Q: The target is an ABC transporter ATP-binding protein from Blautia: MDEMCLEMCKITRWERGYRLILDHVDFSVHKKEKVLIRGKIQEDIRQMFLVASGVTAAQEGTCRISRAGIIPEQFPDLERMRAMDYLLLPLLTQGYERKQAWEQIKPVVKASTLWEKRMIYVKNLTAYEKVVLLSIAALSTEPEILLAGDGISKMTEEERKKYGTWISGRLADSGMAFAAFGNLWEDILCFDRICEIQNGHLLEIHNTREEKG

The starting design is a 72-residue minibinder: SRPLTDAEGQRLFDAALEYLKALRKAEDNGNDPDDLAVVARAKRNLRSVQSGLSPSQLYSVKRYIAKIASER

The predicted pose of the binder on its target:
């Protein structure tokens, strides 16, 4: 019996009155569960991610999420920010002292391709390196669930495979839940559940967790 | 506790960013006393903003960072 890390109940979302994007959507993610959200319309996937992460409010319904790490689909435009500064920022906002924050992230950064680039401005990182940076930042606060937008779509196919191997190792070492939003995630990771957005509804296409408890 | 507002998220994020900038400037200038005074003031401001928020609210600042990313 796994505890829910994300629960969306009757979520309804319009995009500025143009189209009903989500229509009374029920969705949940449990501890250790890996779930894929895919779909034919990329904007629908993006809106599902933004609502799940709490970035965008739904017009109806409720969303509850436990301690979450969020990997945005792109790096925020923070002008002249160095990779190391971005990694420290979320910890400082949570009350860490700078030395404490650095000791928290240093081992993970040393074990990544970002160690030698930690003082490089983020704008000068490759798409792969930016998503790794965003992933480390999301993991550094020890989340119970990790939500990943579609940042991997900006990588080459080879970089996506490399990232898939790396993130899989991080997920395997924890009891963390994972929800990925985008069609290309399926090519680089295995998921317990695959859900597809169709005409405002979320349909479960595959579920290996239908075990009886 | 109540959700972190966008204004609170922005204020917290900006305070943390100003503290980091002050630290970097001080380090670049060999920790000159005038720069360290700026660091101390920025740190006090960050702590003041944090003291009005619960640990859960502080953790949720990541949502505000994701919001900035979604708008650009």
């Amino acid at each position: 019996m796994d505890e829910m890390c994300l629960e969306m109940c009757k979520i309804t979302r319009w995009e500025r009155g143009y189209r009903l994007i989500l229509d009374h959507v029920d969705f949940s993610v449990h501890k250790k569960e890996k779930v894929l959200i895919r779909g034919k319309i990329q904007e629908d996937i993006r809106q599902m991610f933004l609502v799940a992460s709490g970035v965008t409010a739904a017009q109806e319904g409720t969303c509850r999420i436990s301690r979450a790490g969020i990997i945005p689909e792109q790096f925020p435009d923070l002008e002249r920010m160095r990779a190391m500064d971005y990694l420290l920022l979320p910890l400082l906002t949570q009350g860490y002292e700078r030395k404490q924050a650095w000791e928290q992230i240093k081992p993970v950064v040393k074990a990544s391709t970002l160690w030698e680039k930690r003082m490089i401005y983020v704008k000068n990182l490759t798409a792969y390196e930016k998503v790794v940076l965003l992933s480390i930042a999301a993991l550094s606060t020890e989340p119970e669930i990790l939500l990943a937008g579609d940042g991997i779509s900006k990588m080459t196919e080879e970089e996506r495979k490399k990232y898939g191997t790396w993130i899989s190792g991080r997920l395997a070492d924890s009891g963390m839940a994972f929800a990925a939003f985008g069609n290309l995630w399926e090519d680089i990771l295995c998921f317990d559940r695959i859900c597809e957005i169709q005409n405002g509804h979320l349909l479960e296409i595959h579920n290996t967790r239908e075990e009886k408890g | 506790s109540r959700p972190l507002t966008d204004a609170e998220g922005q204020r917290l994020f900006d305070a943390a960013l100003e503290y980091l900038k002050a630290l970097r400037k001080a380090e670049d200038n060999g920790n000159d006393p005038d720069d360290l005074a700026v660091v101390a003031r920025a740190k006090r401001n960050l702590r003041s903003v944090q003291s009005g928020l619960s640990p859960s609210q502080l953790y949720s600042v990541k949502r505000y960072i994701a919001k900035i990313a979604s708008e650009r």

Where do they meet?

A: Binder helix 1 lies across the target's Leu88, Leu89, Leu92 and Thr93, with salt bridges to nearby Asp85 and Arg98. Helix 2 reaches target Glu97, and helix 3 runs from target Gln94 and Thr141 toward Pro76. All structures and effects on binding here are computed rather than measured.

Q: Call the best design so far the template. What does Leu20Lys/Leu58His do to the starting one?

A: Predicted binding is far weaker. In the template, binder Leu20 nestles among the target's Asp85, Leu88, Leu89 and Leu92, while Leu58 rests against target Gln94. The variant cannot be placed reliably. A charge among those leucines is plausibly costly, though the two mutations are not separated.

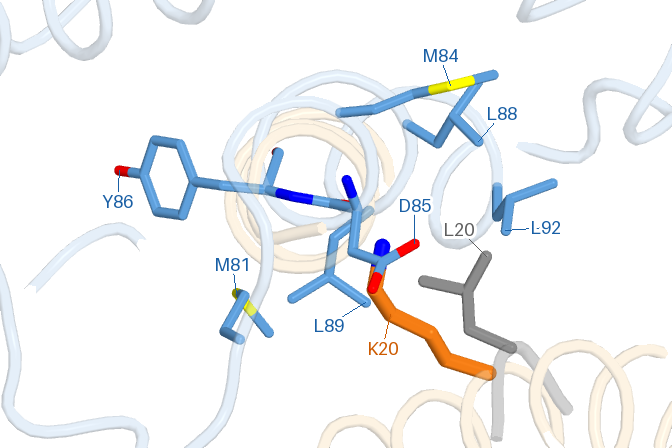
Leu20Lys overlaid on the template's pose, with the old side chain gray, the new one orange and target residues, including Leu88, Leu89 and Leu92, blue. Throughout, dashed lines are the polar contacts of just the one model drawn; only those that persist from model to model count as bonds in the text.

Q: How about Tyr19Arg/Lys43Arg/Arg47Ile?

A: It ranks far lower. Binder Tyr19 normally covers target Leu92, and Lys43 and Arg47 both form salt bridges with target Glu97. No dependable complex emerges, but isoleucine cannot make such a bridge, and arginine at 19 may suit a nonpolar neighbor poorly.

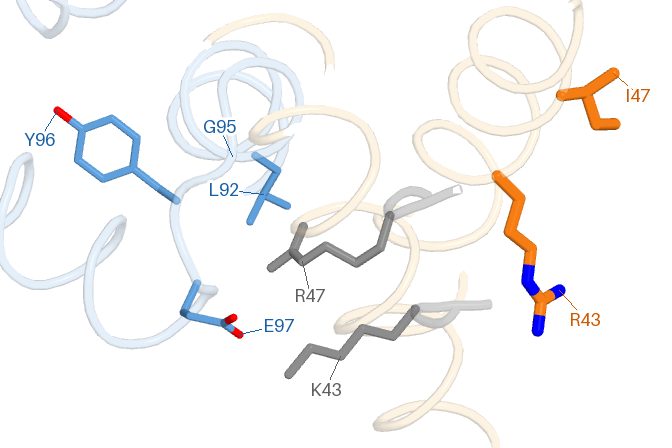
Arg47Ile and Lys43Arg overlaid on the template's pose near target Tyr96 and Glu97.

Q: And Leu20Arg/Tyr59Phe/Lys67Trp?

A: The calculation strongly disfavors it and leaves its position uncertain. Binder Tyr59 loses the hydroxyl available for hydrogen bonding to target Thr141, and a bulky ring replaces Lys67 beside target Val55. Position 20 again brings a positive charge to the leucine patch, making it a recurring suspect.

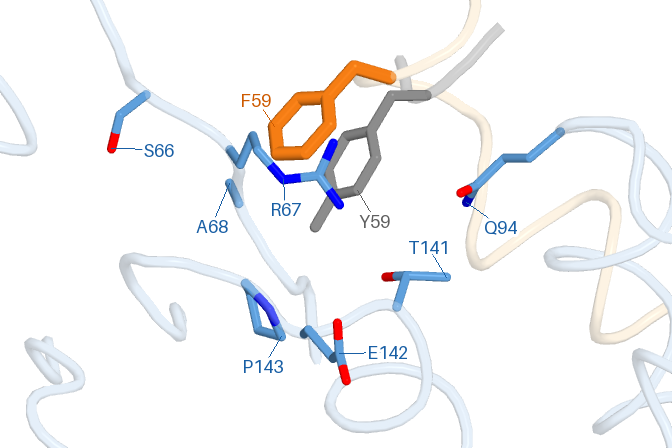
Tyr59Phe overlaid on the template's pose near target Arg67 and Thr141.

Q: What happens with Gly9Ala/Phe13Thr/Arg72Gln?

A: This variant ranks higher and becomes the template. Where binder Arg72 only grazes target Gln74, Gln72 hydrogen-bonds to the backbone of target Phe75 and Asp77 and lies against Pro76 and Asp77. Thr13 gives up most of phenylalanine's contact with target Leu78 and Leu89, and position 9 still has no lasting partner. Elsewhere, binder Leu17, Lys21 and Ile65 gain contacts with target Leu89, Glu79 and Pro76, respectively. Anchoring the binder's tail may help, as may alanine's preference for helices, but no mutation is isolated.

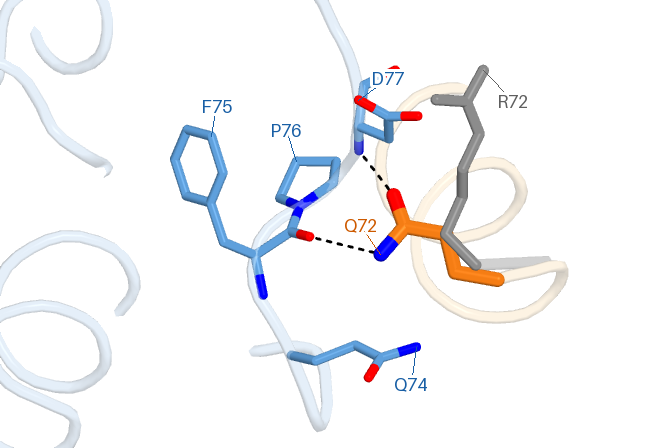
Arg72Gln beside target Gln74, Phe75, Pro76 and Asp77.

Q: On that template, what does Gln50Phe/Lys67Arg do?

A: It makes predicted binding much weaker, with no trustworthy arrangement to inspect. In the template, binder Gln50 hydrogen-bonds to the backbone of target Leu92 and Thr93, which a phenyl ring cannot do. That seems a likelier cause than the conservative swap beside target Val55.

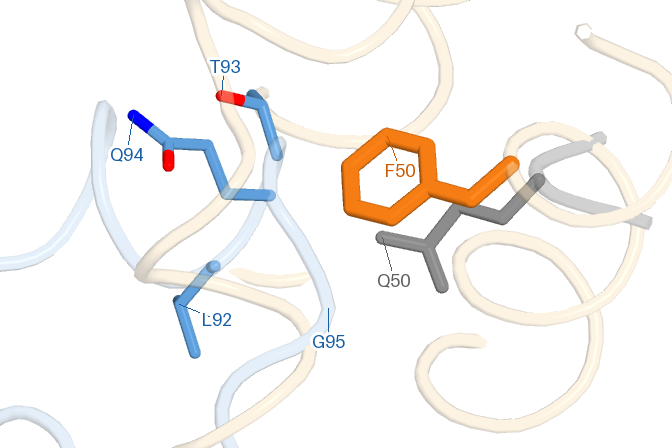
Gln50Phe overlaid on the template's pose near target Leu92 and Thr93.

Q: Where does Ala16Trp/Tyr59Ala rank?

A: Far lower, and its placement is unresolved. Binder Ala16 just brushes target Leu89 and Thr93, so tryptophan might crowd them. Alanine at 59 removes a tyrosine that, in this template, lies against target Arg67, Ala68 and Gln94 and hydrogen-bonds to the Ala68 backbone. Either could contribute.

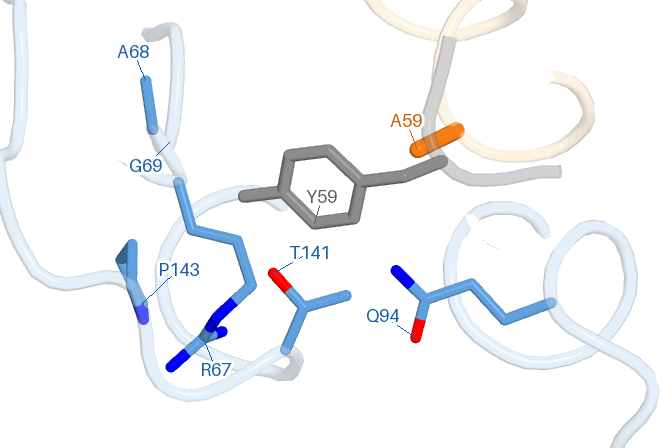
Tyr59Ala beside target Arg67, Ala68 and Gln94.

Q: What about Arg24Glu/Leu58Arg/Tyr64Thr?

A: It ranks about the same, so the template stays. Binder position 24 trades a salt bridge with target Asp85 for one with Arg80, plus a hydrogen bond to Tyr121. It also exchanges one like-charged target neighbor, Arg82, for another, Asp85, so the effects may cancel. Binder Arg58 adds a hydrogen bond to the backbone of target Gln94, while position 64 remains unengaged.

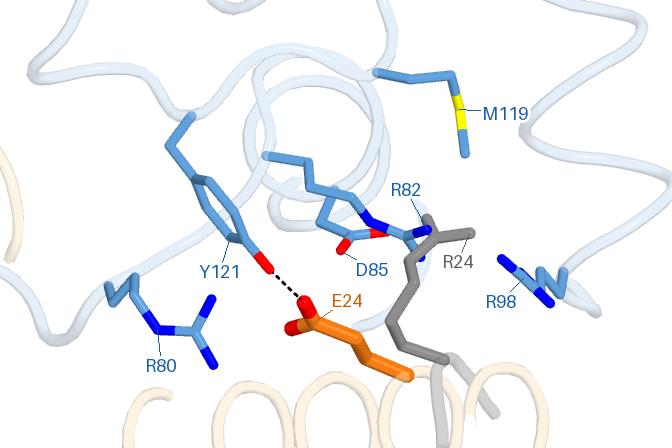
Arg24Glu among target Arg80, Arg82, Asp85 and Tyr121.

Q: And Arg24Lys/Lys43Ser/Gln50Val?

A: That combination is heavily disfavored, and its new contacts cannot be read reliably. Lysine keeps the charge at 24, but serine cannot replace Lys43's salt bridge to target Glu97, nor valine Gln50's hydrogen bonds to the target backbone. Helix 2 plausibly loses its grip.

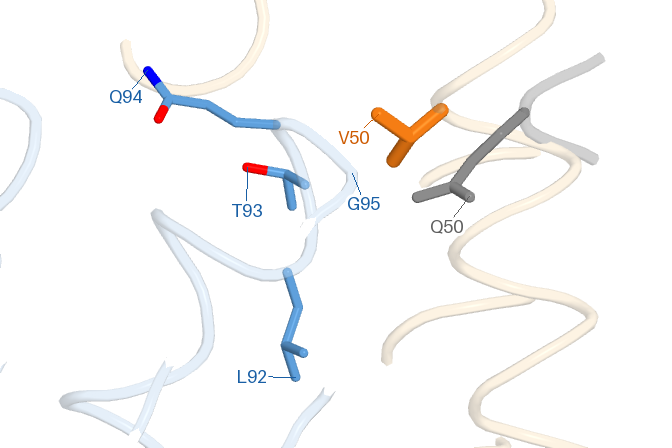
Gln50Val beside target Leu92, Thr93 and Gln94.

Q: How does Arg47Met/Tyr59Leu/Gln72Lys fare?

A: Predicted binding is far weaker. Met47 loses the salt bridge to target Glu97, and Leu59 keeps only target Gln94 among tyrosine's partners. Lys72 abandons the backbone of target Phe75 and Asp77 and sits against target Arg46, another positive charge. Polar contacts disappear at each site, so the cost may be shared.

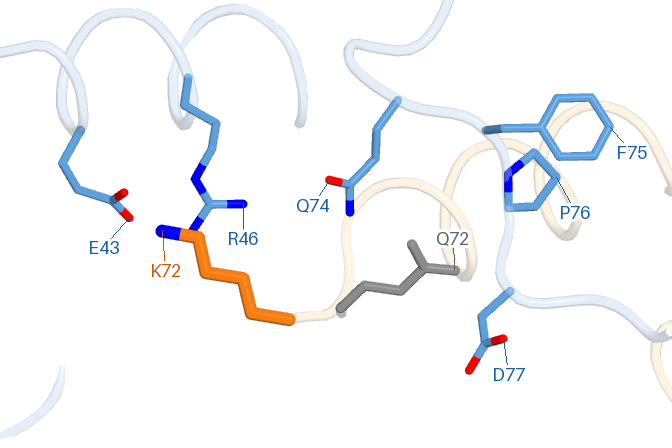
Gln72Lys with target Arg46, Phe75 and Asp77.

Q: What comes of Leu12Ile/Ala16Met/Leu20Ile?

A: The ranking hardly moves, and the template is kept. Ile12 loses hold of target Thr93, but Met16 reaches Thr93 and Leu89 more fully than alanine, perhaps compensating. Ile20 retains target Asp85, Leu89 and Leu92, though not Leu88. Binder Arg47 also loses its bridge to target Glu97, so that bridge appears dispensable here.

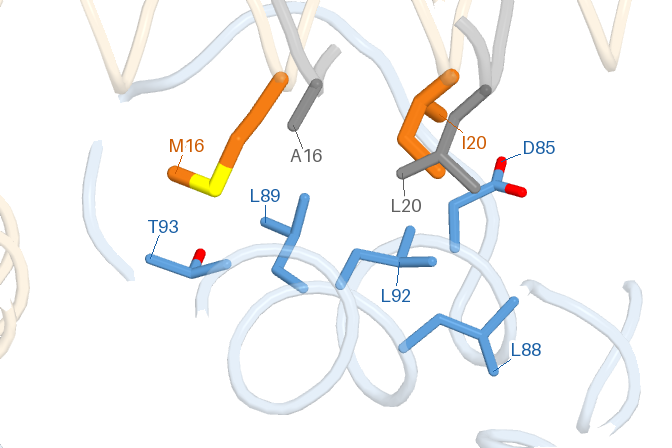
Leu20Ile and Ala16Met against target Leu89, Leu92 and Thr93.

Q: What about Leu17Ile/Leu58Lys?

A: The calculation favors it, and both mutations join the template. Ile17 meets target Glu79 and Leu89 just as leucine does. Lys58 still leans on target Gln94 and adds a hydrogen bond to it through the binder's backbone. Such similar contacts do not clearly explain the gain.

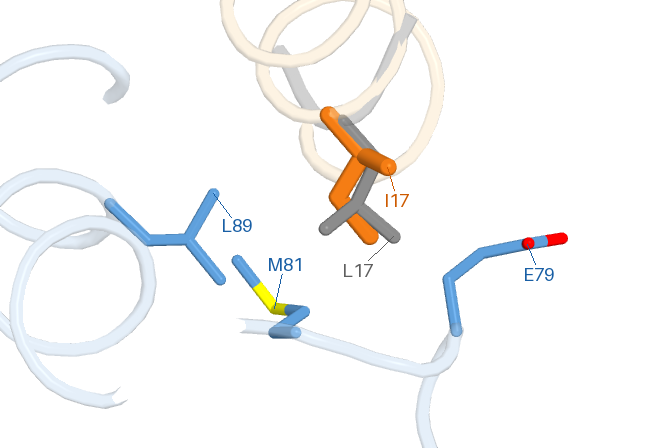
Leu17Ile beside target Glu79, Met81 and Leu89.

Q: How does Leu20Ala/Tyr59Glu compare with that template?

A: Predicted binding is essentially unchanged, so neither mutation is kept. Ala20 only skims the target's leucine patch, and Glu59 retains contact with target Arg67 while losing the hydrogen bonds to Ala68 and Thr141. Binder Ile17 gains target Leu78, but the contacts leave it unclear why these losses cost so little.

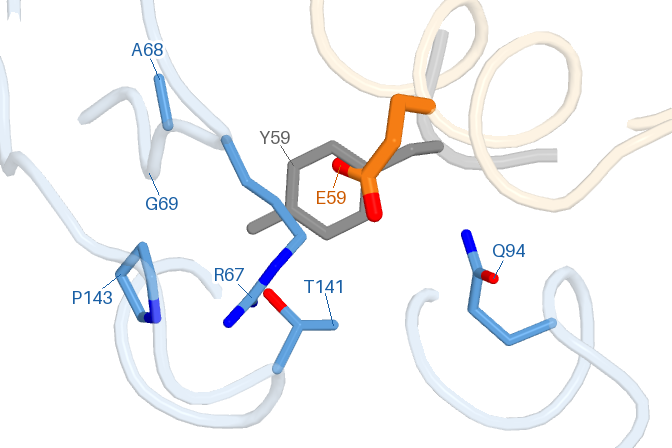
Tyr59Glu beside target Arg67, Ala68 and Thr141.

Q: And Tyr59Glu/Ser70Thr?

A: It ranks about level, leaving the template in place. Glu59 makes only glancing contact with tyrosine's partners. Thr70 stays against target Leu50 but lacks serine's backbone hydrogen bond to target Arg46. Binder Lys62 gains a hydrogen bond to the backbone of target Ala68, which may offset some of this.

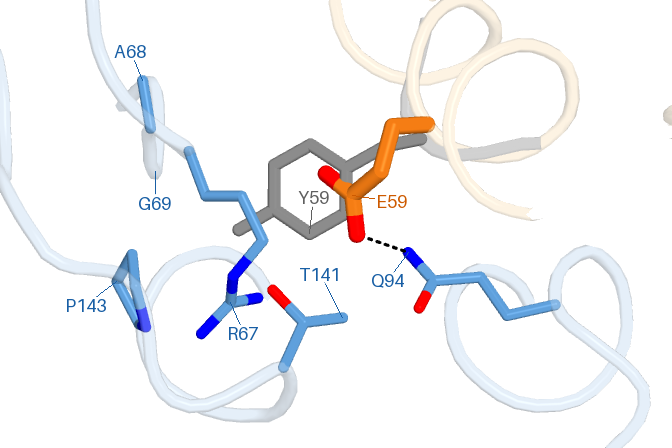
Tyr59Glu with target Arg67, Gln94 and Thr141.

Q: What does Thr13Tyr/Lys21Leu/Ser70Thr do?

A: This one ranks much lower. Tyr13 presses on target Leu89, which threonine only brushes, and position 21 goes from faint contact with target Glu79 to lying against Arg80. Binder Ile65 loses target Pro76, while Thr70 still meets Leu50. Since the previous variant tolerates Ser70Thr, suspicion falls on the helix 1 mutations.

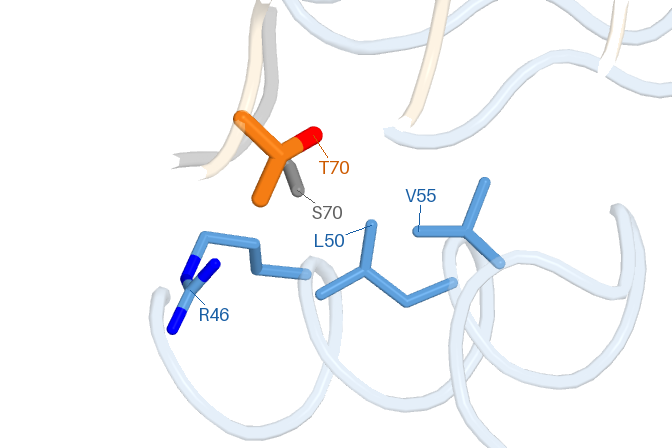
Ser70Thr beside target Arg46, Leu50 and Val55.

Q: How about Leu20Arg/Gln50Tyr?

A: It is strongly disfavored, with no credible bound structure. Arginine again brings charge to the target's leucines, and tyrosine replaces the amide that bonds to the backbone of target Leu92 and Thr93. Both echo earlier losses, but their shares are unknown.

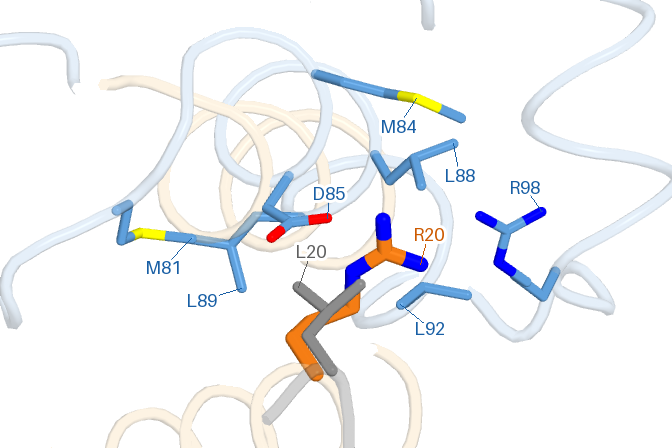
Leu20Arg overlaid on the template's pose near target Asp85, Leu89 and Leu92.

Q: What happens with Leu23Arg/Ile65Met/Ser70Thr?

A: Predicted binding holds roughly steady, and the template stands. Arg23 lies along target Arg98 as leucine does, despite their like charges. Met65 keeps target Pro76 and Thr70 keeps target Leu50. Position 23 may accept charge because long, flexible side chains can turn their tips toward water.

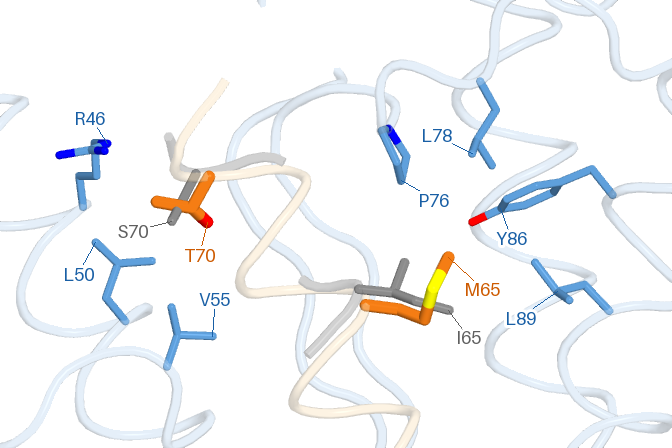
Ser70Thr and Ile65Met with target Leu50 and Pro76.

Q: And Tyr59Glu/Lys62Gln?

A: It is neither favored nor disfavored, so it is not carried forward. Glu59 now forms a salt bridge with target Arg67. Gln62 keeps a hydrogen bond to target Thr141 and bonds to the target backbone at Ile70 instead of Ala137 and Ala138. One polar network seems to substitute for another.

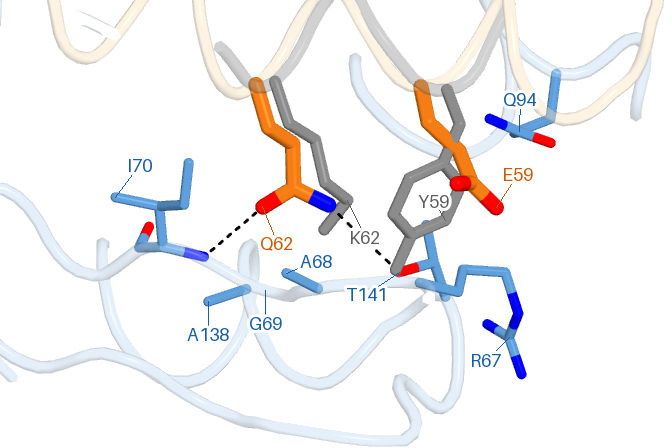
Lys62Gln and Tyr59Glu with target Arg67, Ile70 and Thr141.

Q: Where does Leu20Met/Glu27Asp/Lys67Leu rank?

A: Far below the template. Met20 retains target Asp85, Leu88 and Leu92 but loses Leu89. Asp27 preserves the salt bridge to target Arg98, and Leu67 still meets target Val55. Binder Lys58 also loses its hydrogen bond to target Gln94, but these modest shifts do not account for so large a drop.

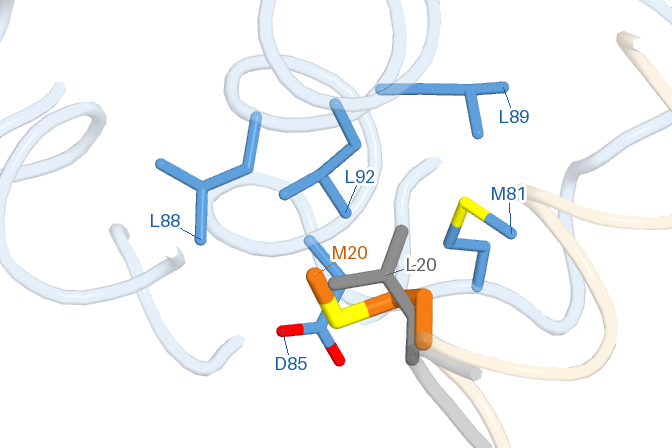
Leu20Met among target Asp85, Leu88, Leu89 and Leu92.

Q: Which design ranks highest overall?

A: The one carrying Gly9Ala/Phe13Thr/Leu17Ile/Leu58Lys/Arg72Gln, which ranks far above the start and has a confidently predicted interface: SRPLTDAEAQRLTDAAIEYLKALRKAEDNGNDPDDLAVVARAKRNLRSVQSGLSPSQKYSVKRYIAKIASEQ

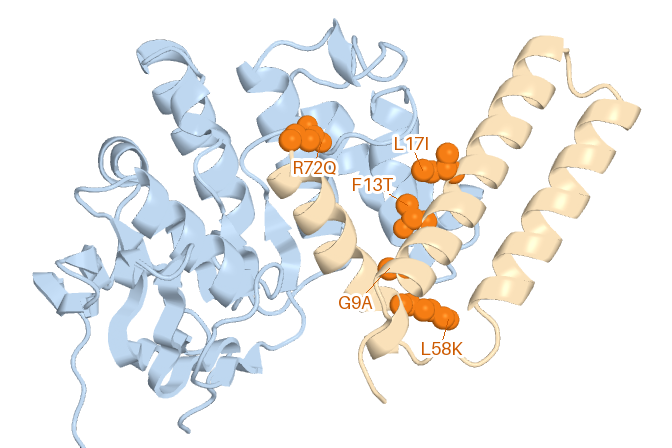
The final complex, with the target pale blue, the binder pale orange and side chains that differ from the start as orange spheres.

Q: What does this target want from a binder?

A: The predictions favor a nonpolar residue at binder position 20, against the target's leucine patch. Leucine, isoleucine and alanine all serve, although methionine appears in a much lower-ranking variant. They also favor glutamines at 50 and 72, whose amides hydrogen-bond to the target's backbone. Around these, the best design pairs Lys43 and Arg47 with target Glu97, and Glu27 with target Arg98. It sets Ile17 against target Leu89, Lys58 against target Gln94, and nonpolar residues at 65, 68 and 69 over target Pro76.

Binder positions 23, 24, 59 and 62 accept some changes of charge. The predictions argue against a positive charge at 20, an aromatic or nonpolar replacement for Gln50, and removing several polar contacts at once. Because every variant combines mutations, these single-position preferences remain inferences.